Interviewer: The target is the GIY-YIG domain of UvrABC system protein C from Prochlorococcus marinus: KSSGCYLFKDIDNNLLYIGKSKKLRSRVSSYFNNYSDLTPRLSLMVRQITEIEIIVTDSEYEALNLESNLIKTNKPYFNI

The starting binder is an antibody Fv, numbered sequentially along each chain: VH: QLQLQESGPGLVKPSETLTLTCTVSGGSVSDRRVYWVWIRQPPGKGLEWIGHIAYDGIAYYNPSLKSRVTVSVDTSKNQFSLKLNSVAATDTALYYCARLGFLDEGDVIDIWGQGTLVTVSS VL: QSALTQPASVSGSPGQSITISCTGTSSDVGNIDLLSWYQQHPGKAPELMIYKVSFRPSGVSDRFSGSKSGNTASLTISGLQAEDEADYYCSSYDSSLGFVFGGGTKLTVL

Predicted complex (target, then binder):
């Protein structure tokens, strides 16, 4: 429904992945609905997820900027 | 730098079990971001993926080999291994261990061992 | 047969451009957007040349390029040189088959 960023974390509180979407609930849900269609990389990442954090923003532009800053600052395991 | 070295027998008799080990140096088999892979190549033929395994022991196998193959990780020795049961002449091949990693979110086999030839013969 | 189909061989003369094709044979190999190309010289392990259809890893000559059209990926080698003589494999991941390699293409430089 809302624009923003999502952060995937593992059981040790390590950041696995940071992404953005204009429809946060739909985007986050999609990682779990078609599990058999995941690439090897995504399959490895998704099964490590134990916590999901959401940061809502007012616009897609703000989500894009926030994502970029969060990735640069945190260097999550699966973001290049 | 990360290096992979296959070891194991060069000759195996039909119906026996082939066991190969890959020693990882300059890195760790416990790396949570990669898979460790076995690939083979029969003489004069193409590449065939056998299977791969992650740090947590969850493995994936080529459906054509799944009933006969096991891949495992030994963190204490920093190795991963291939076990192929009931071998036949068609299992004669050059066997590679390799790493499946990331490049721009692409799944790539970026590091390969030198390969070890296994011949199945009476 | 492989779910990725390559010609068995191609040939060219020094200085020419050649193209090697790789076609998915089923809808299950429809993730051609993540297709890679590997070069293998005799007696050596394969080496990654192209990933994600058209991207070159660091150190790979810009004479190597990749593209796709429909369900067919292509590797193009321009300015063909003797050292390009090798076997070339395309590879992709399929959710039901796992990692798939094409059957390989032997490039001969005449």
């Amino acid at each position: 429904k809302s624009s923003g960023c999502y952060l995937f974390k593992d059981i040790d509180n390590n950041l696995l992945y940071i992404g953005k979407s204009k429809k946060l609930r739909s985007r986050v849900s999609s990682y779990f609905n078609n599990y058999s269609d995941l690439t090897p990389r995504l399959s490895l990442m998704v099964r490590q997820i134990t916590e999901i954090e959401i940061i809502v923003t007012d616009s897609e532009y703000e989500a894009l900027n926030l994502e970029s800053n969060l990735i640069k600052t945190n260097k999550p395991y699966f973001n290049i | 730098q990360l290096q992979l070295q296959e070891s194991g027998p060069g000759l195996v008799k039909p119906s026996e079990t082939l066991t190969l080990t890959c020693t990882v140096s300059g890195g760790s088999v416990s790396d949570r971001r990669v898979y460790w892979v076995w690939i083979r190549q029969p003489p004069g033929k193409g590449l065939e993926w056998i299977g791969h395994i992650a740090y947590d022991g969850i493995a994936y196998y080529n459906p054509s080999l799944k009933s006969r193959v096991t891949v495992s990780v030994d963190t204490s020795k920093n190795q991963f291994s291939l076990k192929l049961n009931s071998v036949a002449a068609t299992d004669t091949a050059l066997y590679y261990c390799a790493r499946l990693g990331f490049l721009d979110e692409g799944d790539v086999i970026d590091i390969w061992g030198q390969g070890t030839l296994v011949t199945v013969s009476s | 047969q492989s779910a990725l189909t390559q010609p068995a061989s191609v040939s060219g003369s020094p200085g020419q451009s050649i193209t090697i094709s790789c076609t998915g044979t089923s809808s299950d190999v429809g993730n051609i957007d993540l297709l890679s190309w590997y070069q293998q010289h005799p007696g050596k392990a394969p080496e990654l040349m192209i990933y994600k259809v058209s991207f070159r890893p660091s150190g790979v000559s810009d004479r190597f390029s990749g593209s796709k059209s429909g369900n067919t990926a292509s590797l193009t080698i321009s300015g063909l040189q003797a050292e390009d003589e090798a076997d070339y494999y395309c590879s992709s991941y399929d959710s039901s088959l796992g990692f798939v390699f094409g059957g390989g293409t032997k490039l001969t430089v005449l």

Where does it sit?

Designer: Against a largely helical site. I'll mark binder residues VH or VL; unmarked residues are the target's. Both chains gather around Pro40, while VH also covers Leu44, Tyr77 and Phe78 and pairs charges with Asp10, Asp12, Arg41 and Arg47. All structures and binding outcomes here are computed, not measured.

Interviewer: Before I put VH A54V on the order sheet, does it hurt binding?

Designer: Yes, predicted binding suffers, so the starting design remains the current lead. This CDR-H2 alanine only grazes Leu44 and Arg47. Valine rests against Leu44, but VH Tyr55 loses Leu44 and Gln48, and VH Tyr60 loses its hydrogen bond to Arg47. The added bulk probably displaces its neighbours.

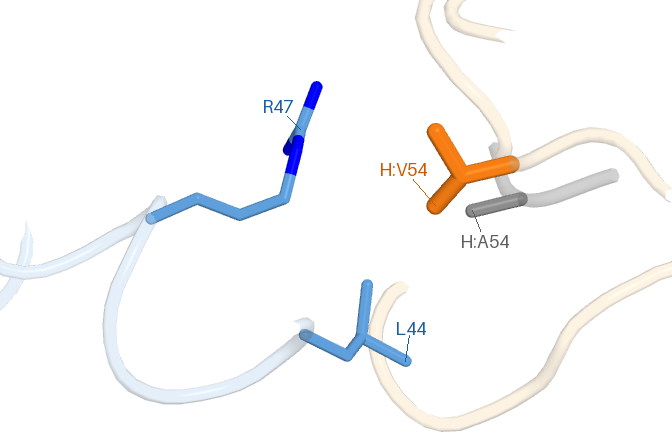
VH A54V beside Leu44 and Arg47, with the old side chain gray, the new one orange and target residues blue. Only one of the repeated predictions is pictured each time, with dashes for its possible hydrogen bonds; the text counts only contacts that most of the models share.

Interviewer: How does VH Y35E with VL S95N and VL F99I look?

Designer: Poor; modelled binding deteriorates. VH Tyr35 in CDR-H1 covers Pro40 and Leu44 and hydrogen-bonds to the Pro40 backbone, whereas glutamate hardly reaches them. In CDR-L3, VL Asn95 gains a hydrogen bond to Asp37, but VL Ile99 gives up Pro40. Uncovering that proline may be the cost, though no single edit can be blamed.

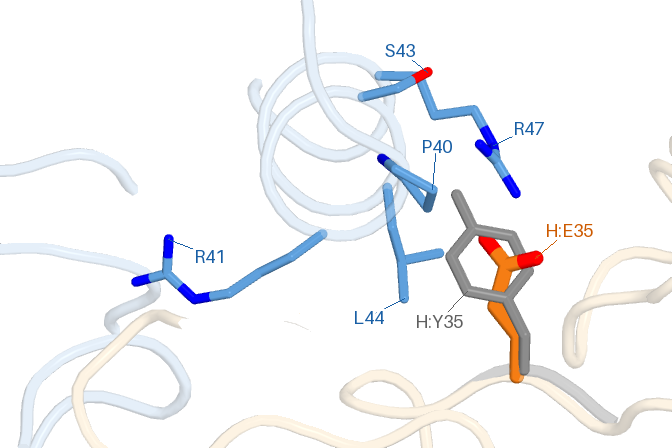
VH Y35E with Pro40, Leu44 and nearby target residues.

Interviewer: My colleague thinks VH R32Y binds more poorly than the current lead. Is that true?

Designer: Yes, it is predicted to be far worse. This CDR-H1 arginine forms salt bridges with Asp10 and Asp12. Tyrosine keeps the backbone hydrogen bond to Gln48 and leans against that residue, but both bridges vanish. The acidic loop appears to need a positive partner.

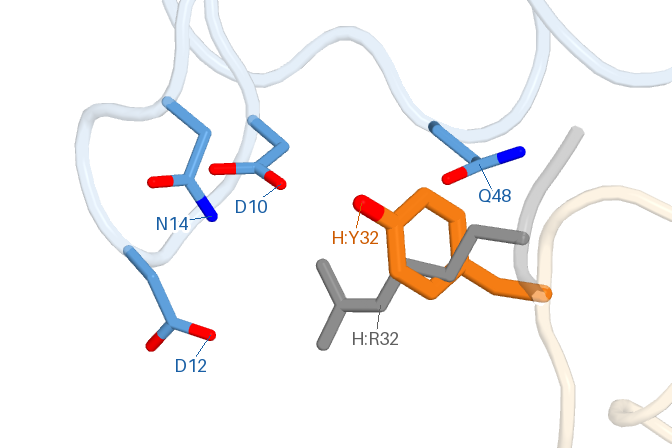
VH R32Y with Asp10, Asp12, Asn14 and Gln48.

Interviewer: Is VH E105Q going to bind worse?

Designer: No, slightly better in the model, and it becomes the current lead. The CDR-H3 glutamate has a salt bridge with Arg41. Glutamine still lies against Arg41 and hydrogen-bonds to it through both side chain and backbone, which apparently makes up for the lost charge.

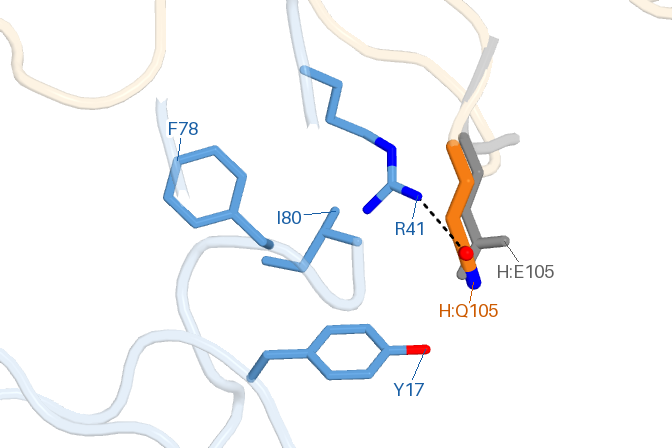
VH E105Q with Tyr17, Arg41, Phe78 and Ile80.

Interviewer: Can you tell me whether VH A54E, Y55T and D104L together damage the interface?

Designer: Yes, binding is expected to suffer badly. VH Glu54 gains Leu44 packing and a salt bridge to Arg47, but VH Thr55 abandons the tyrosine's contacts with Leu44 and Gln48. VH Leu104 loses a faint touch on Ile80. Elsewhere, VH Tyr60 loses its bonds to Ser43 and Arg47, and VH Arg32 its bridge to Asp12. Disruption of CDR-H2 is a plausible cause, but the edits aren't separated.

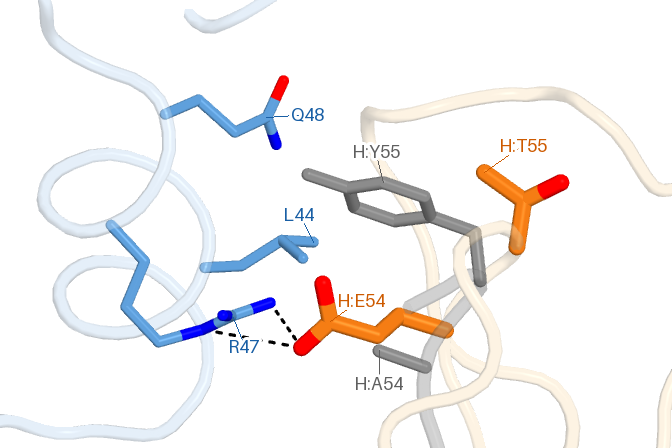
VH A54E and Y55T with Leu44, Arg47 and Gln48.

Interviewer: Before I order VH Q105L, does it hurt binding?

Designer: Yes, computed binding drops. Leucine sits against Arg41 and Ile80 but loses both hydrogen bonds to Arg41. VH Leu100 also slips off Pro40, and VH Phe102 off Phe78. Hydrophobic contact alone seems insufficient here.

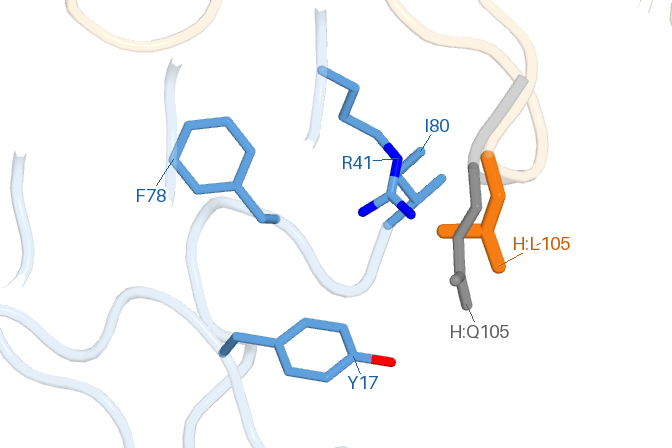
VH Q105L with Tyr17, Arg41, Phe78 and Ile80.

Interviewer: How does VH I58D look for binding?

Designer: Unremarkable, with predicted binding about unchanged, so isoleucine stays. Aspartate keeps this CDR-H2 position against Arg47 and adds a salt bridge, while VH Tyr60 loses its hydrogen bond to that same arginine. The two changes may cancel.

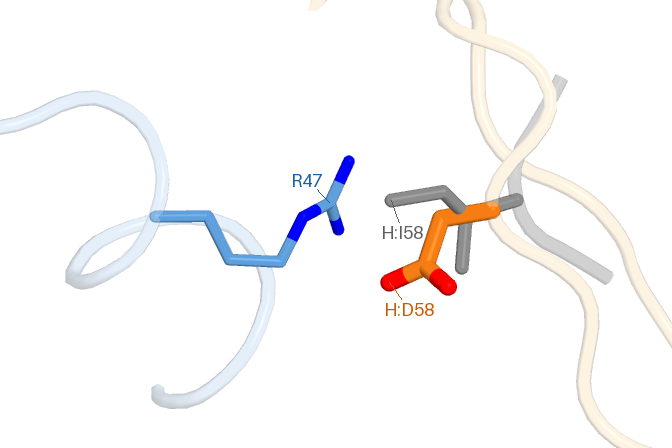
VH I58D with Arg47.

Interviewer: Is my colleague right that VH Y35I binds more poorly?

Designer: No, modelled binding is comparable, though the edit isn't kept. Isoleucine loses the hydrogen bond to the Pro40 backbone yet still covers Pro40 and Leu44, with mixed gains and losses elsewhere. That suggests packing matters more here than the hydroxyl.

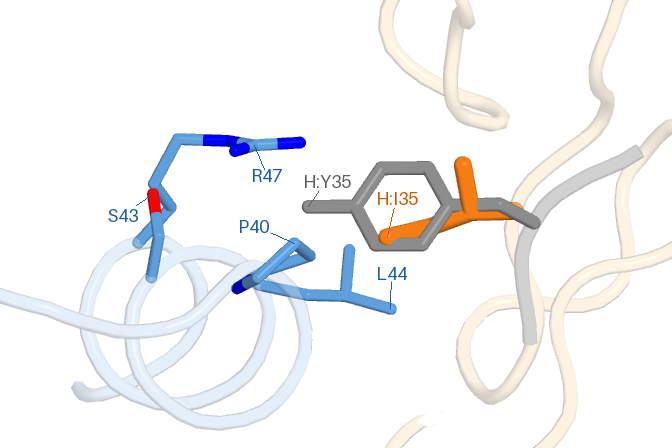
VH Y35I with Pro40, Ser43, Leu44 and Arg47.

Interviewer: Is VH Y35F going to bind worse?

Designer: No, about equally by prediction, and tyrosine stays. Removing just the hydroxyl removes the bond to Pro40 while preserving the ring's packing. Phenylalanine and isoleucine both maintain the nonpolar contact that glutamate lacks in the earlier combined candidate.

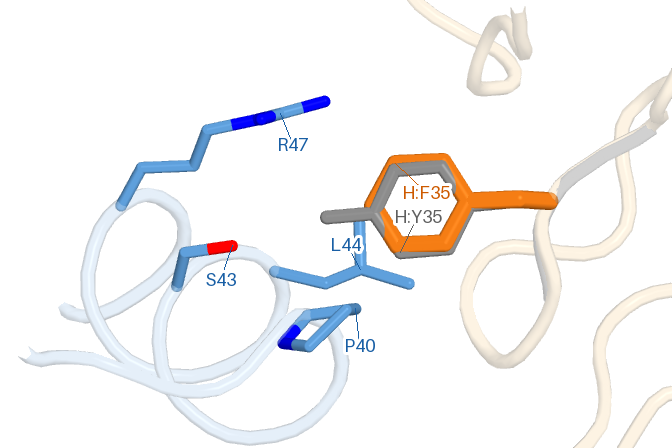
VH Y35F with Pro40, Ser43, Leu44 and Arg47.

Interviewer: Would VH D31S, R33Y and V34A together damage the interface?

Designer: No, they are expected to benefit binding, and this candidate becomes the current lead. In CDR-H1, VH Arg33 by now rests only on Tyr77, whereas tyrosine spans Tyr77 and Phe78. VH position 31 stays off the target, and VH position 34 still just brushes Leu44. VH Gln105 also gains contacts with Asn79. An aromatic ring plausibly suits the aromatic patch, but credit belongs to the trio.

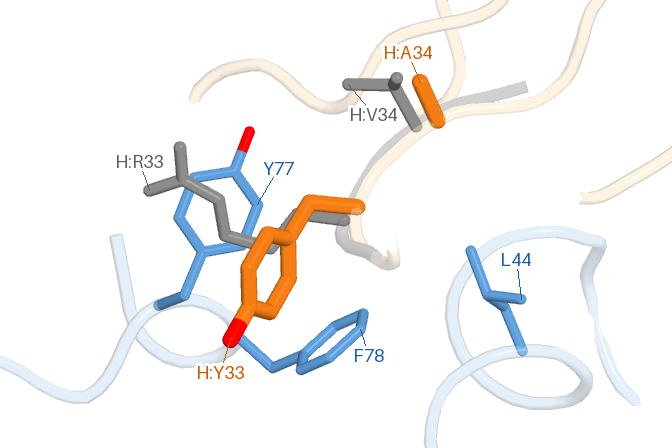
VH R33Y and V34A with Leu44, Tyr77 and Phe78.

Interviewer: Before I order VH A34I and Q105G with VL L34Y, do they hurt binding?

Designer: Yes, predicted binding suffers. Glycine surrenders the glutamine's hydrogen bonds with Arg41, Asn79 and Ile80. VH Ile34 only skims Leu44 and Tyr77, and VL Tyr34 in CDR-L1 loses a marginal contact with Thr39. I suspect the missing glutamine, although this candidate doesn't isolate it.

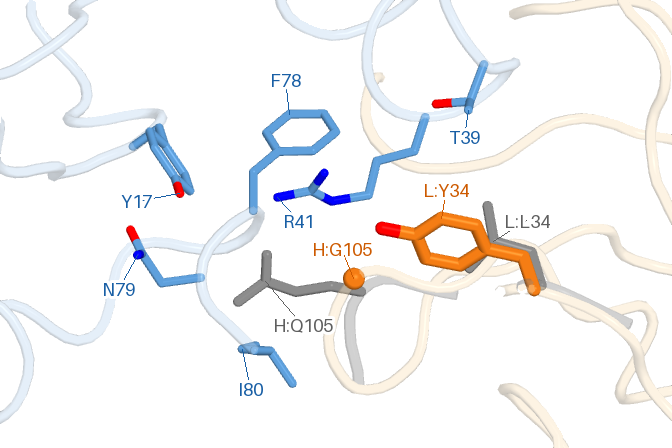
VH Q105G and VL L34Y with Thr39, Arg41, Asn79, Ile80 and nearby target residues.

Interviewer: How does VH V108T look?

Designer: Mildly promising: computed binding improves slightly, making this the current lead. Neither side chain at this CDR-H3 position holds a target contact. Neighbouring VH Asp107 gains packing against Arg41, while VH Tyr35 loses a bond to the Leu44 backbone. The contacts don't clearly explain the gain.

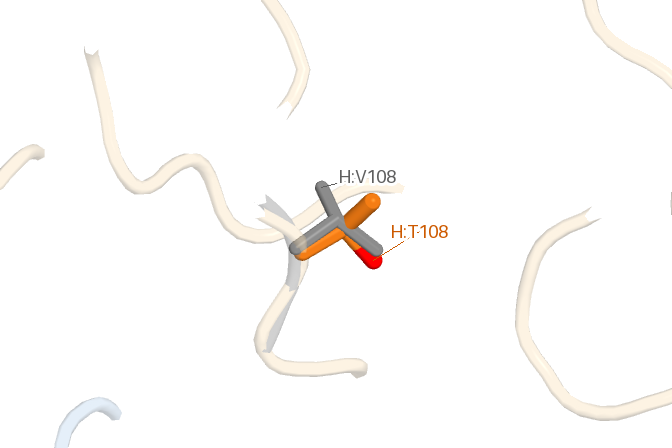
VH V108T, with no target residue close enough to draw.

Interviewer: My colleague expects VH Q105E to bind more poorly. What is your opinion?

Designer: The prediction agrees with your colleague. Restored glutamate hydrogen-bonds to Tyr17 and Asn79 and stays against Arg41, but without its original salt bridge. It loses glutamine's packing on Asn79 and the bond to that residue's backbone. An amide can donate hydrogen bonds where a carboxylate cannot, which may explain the preference.

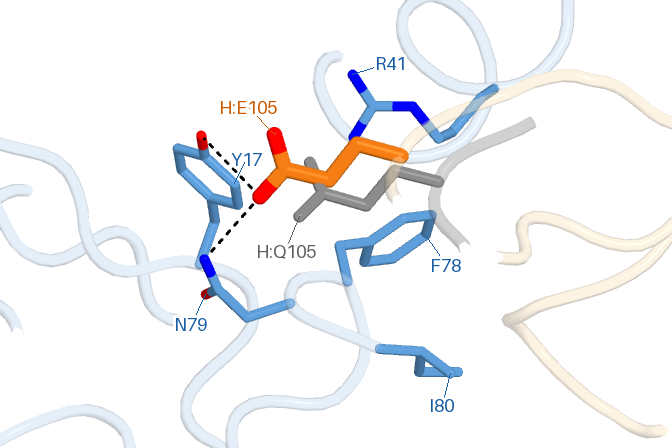
VH Q105E with Tyr17, Arg41, Phe78, Asn79 and Ile80.

Interviewer: Is VH Q105T going to bind worse?

Designer: Yes, worse in the model. Threonine retains the backbone hydrogen bond to Arg41 and nestles against Arg41 and Ile80, but loses Asn79. Although polar and neutral, it is probably too short to replace glutamine.

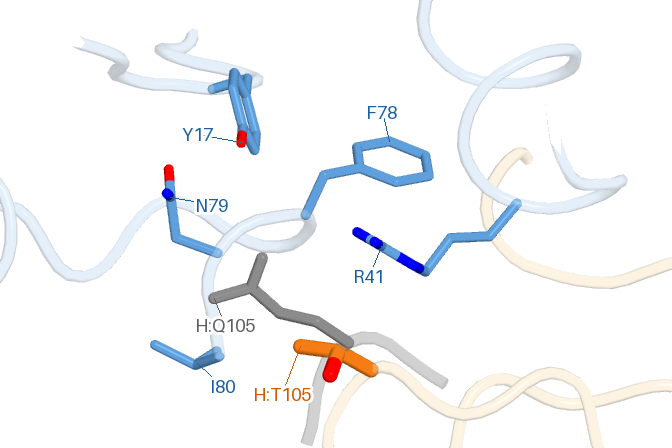
VH Q105T with Tyr17, Arg41, Phe78, Asn79 and Ile80.

Interviewer: Can you tell me whether VH Y33P damages the interface?

Designer: No, predicted binding holds, and the current lead stands. Proline covers Tyr77 and Phe78 as tyrosine does and adds Ile80, while VH Tyr55 loses its packing on Leu44 and VH Gln105 its packing on Arg41. Covering this patch evidently may not require an aromatic ring.

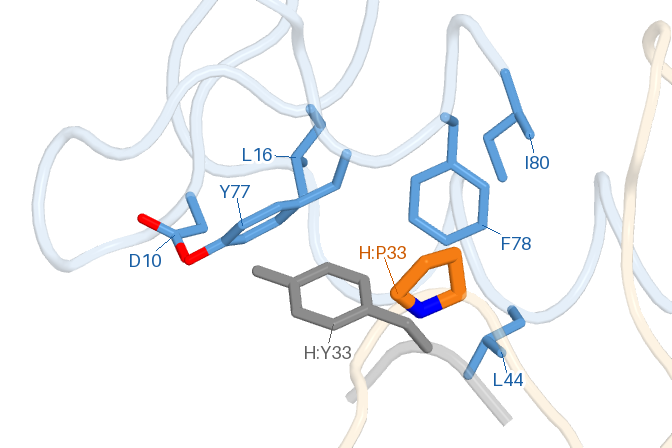
VH Y33P with Tyr77, Phe78, Ile80 and nearby target residues.

Interviewer: Which design is best overall?

Designer: The one carrying VH D31S, R33Y, V34A, E105Q and V108T, with VL unchanged. It is predicted to bind far better than the start, with a confidently modelled interface: VH: QLQLQESGPGLVKPSETLTLTCTVSGGSVSSRYAYWVWIRQPPGKGLEWIGHIAYDGIAYYNPSLKSRVTVSVDTSKNQFSLKLNSVAATDTALYYCARLGFLDQGDTIDIWGQGTLVTVSS VL: QSALTQPASVSGSPGQSITISCTGTSSDVGNIDLLSWYQQHPGKAPELMIYKVSFRPSGVSDRFSGSKSGNTASLTISGLQAEDEADYYCSSYDSSLGFVFGGGTKLTVL

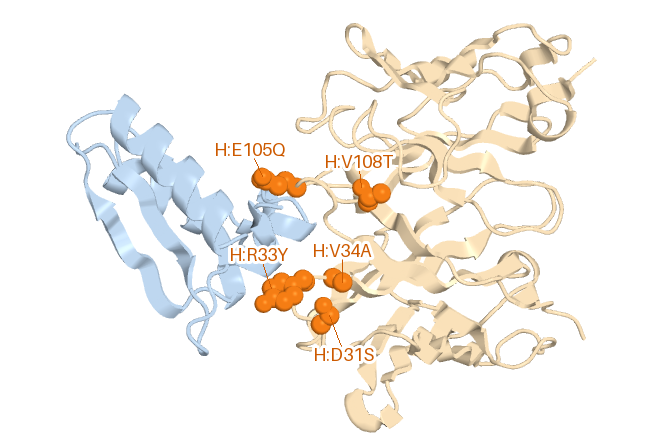
The final complex, with the target pale blue, the binder pale orange and side chains that differ from the start as orange spheres.

Interviewer: What does this target want from a binder?

Designer: The predictions favor arginine at VH 32, facing Asp10 and Asp12, and glutamine's long, neutral amide at VH 105, beside Arg41 and Asn79. They favor nonpolar cover for Pro40 and Leu44 from VH 35, where tyrosine, phenylalanine and isoleucine all serve, and for Tyr77 and Phe78 from VH 33, where tyrosine and proline do.

The best design also keeps VH Tyr55 on Leu44 and Gln48, VH Asp56 and VH Tyr60 on Arg47, and CDR-H3 and CDR-L3 around Pro40, though those contacts aren't tested individually. The predictions argue against enlarging VH Ala54, replacing VH Arg32 or VH Gln105, and trading established packing for a new polar contact.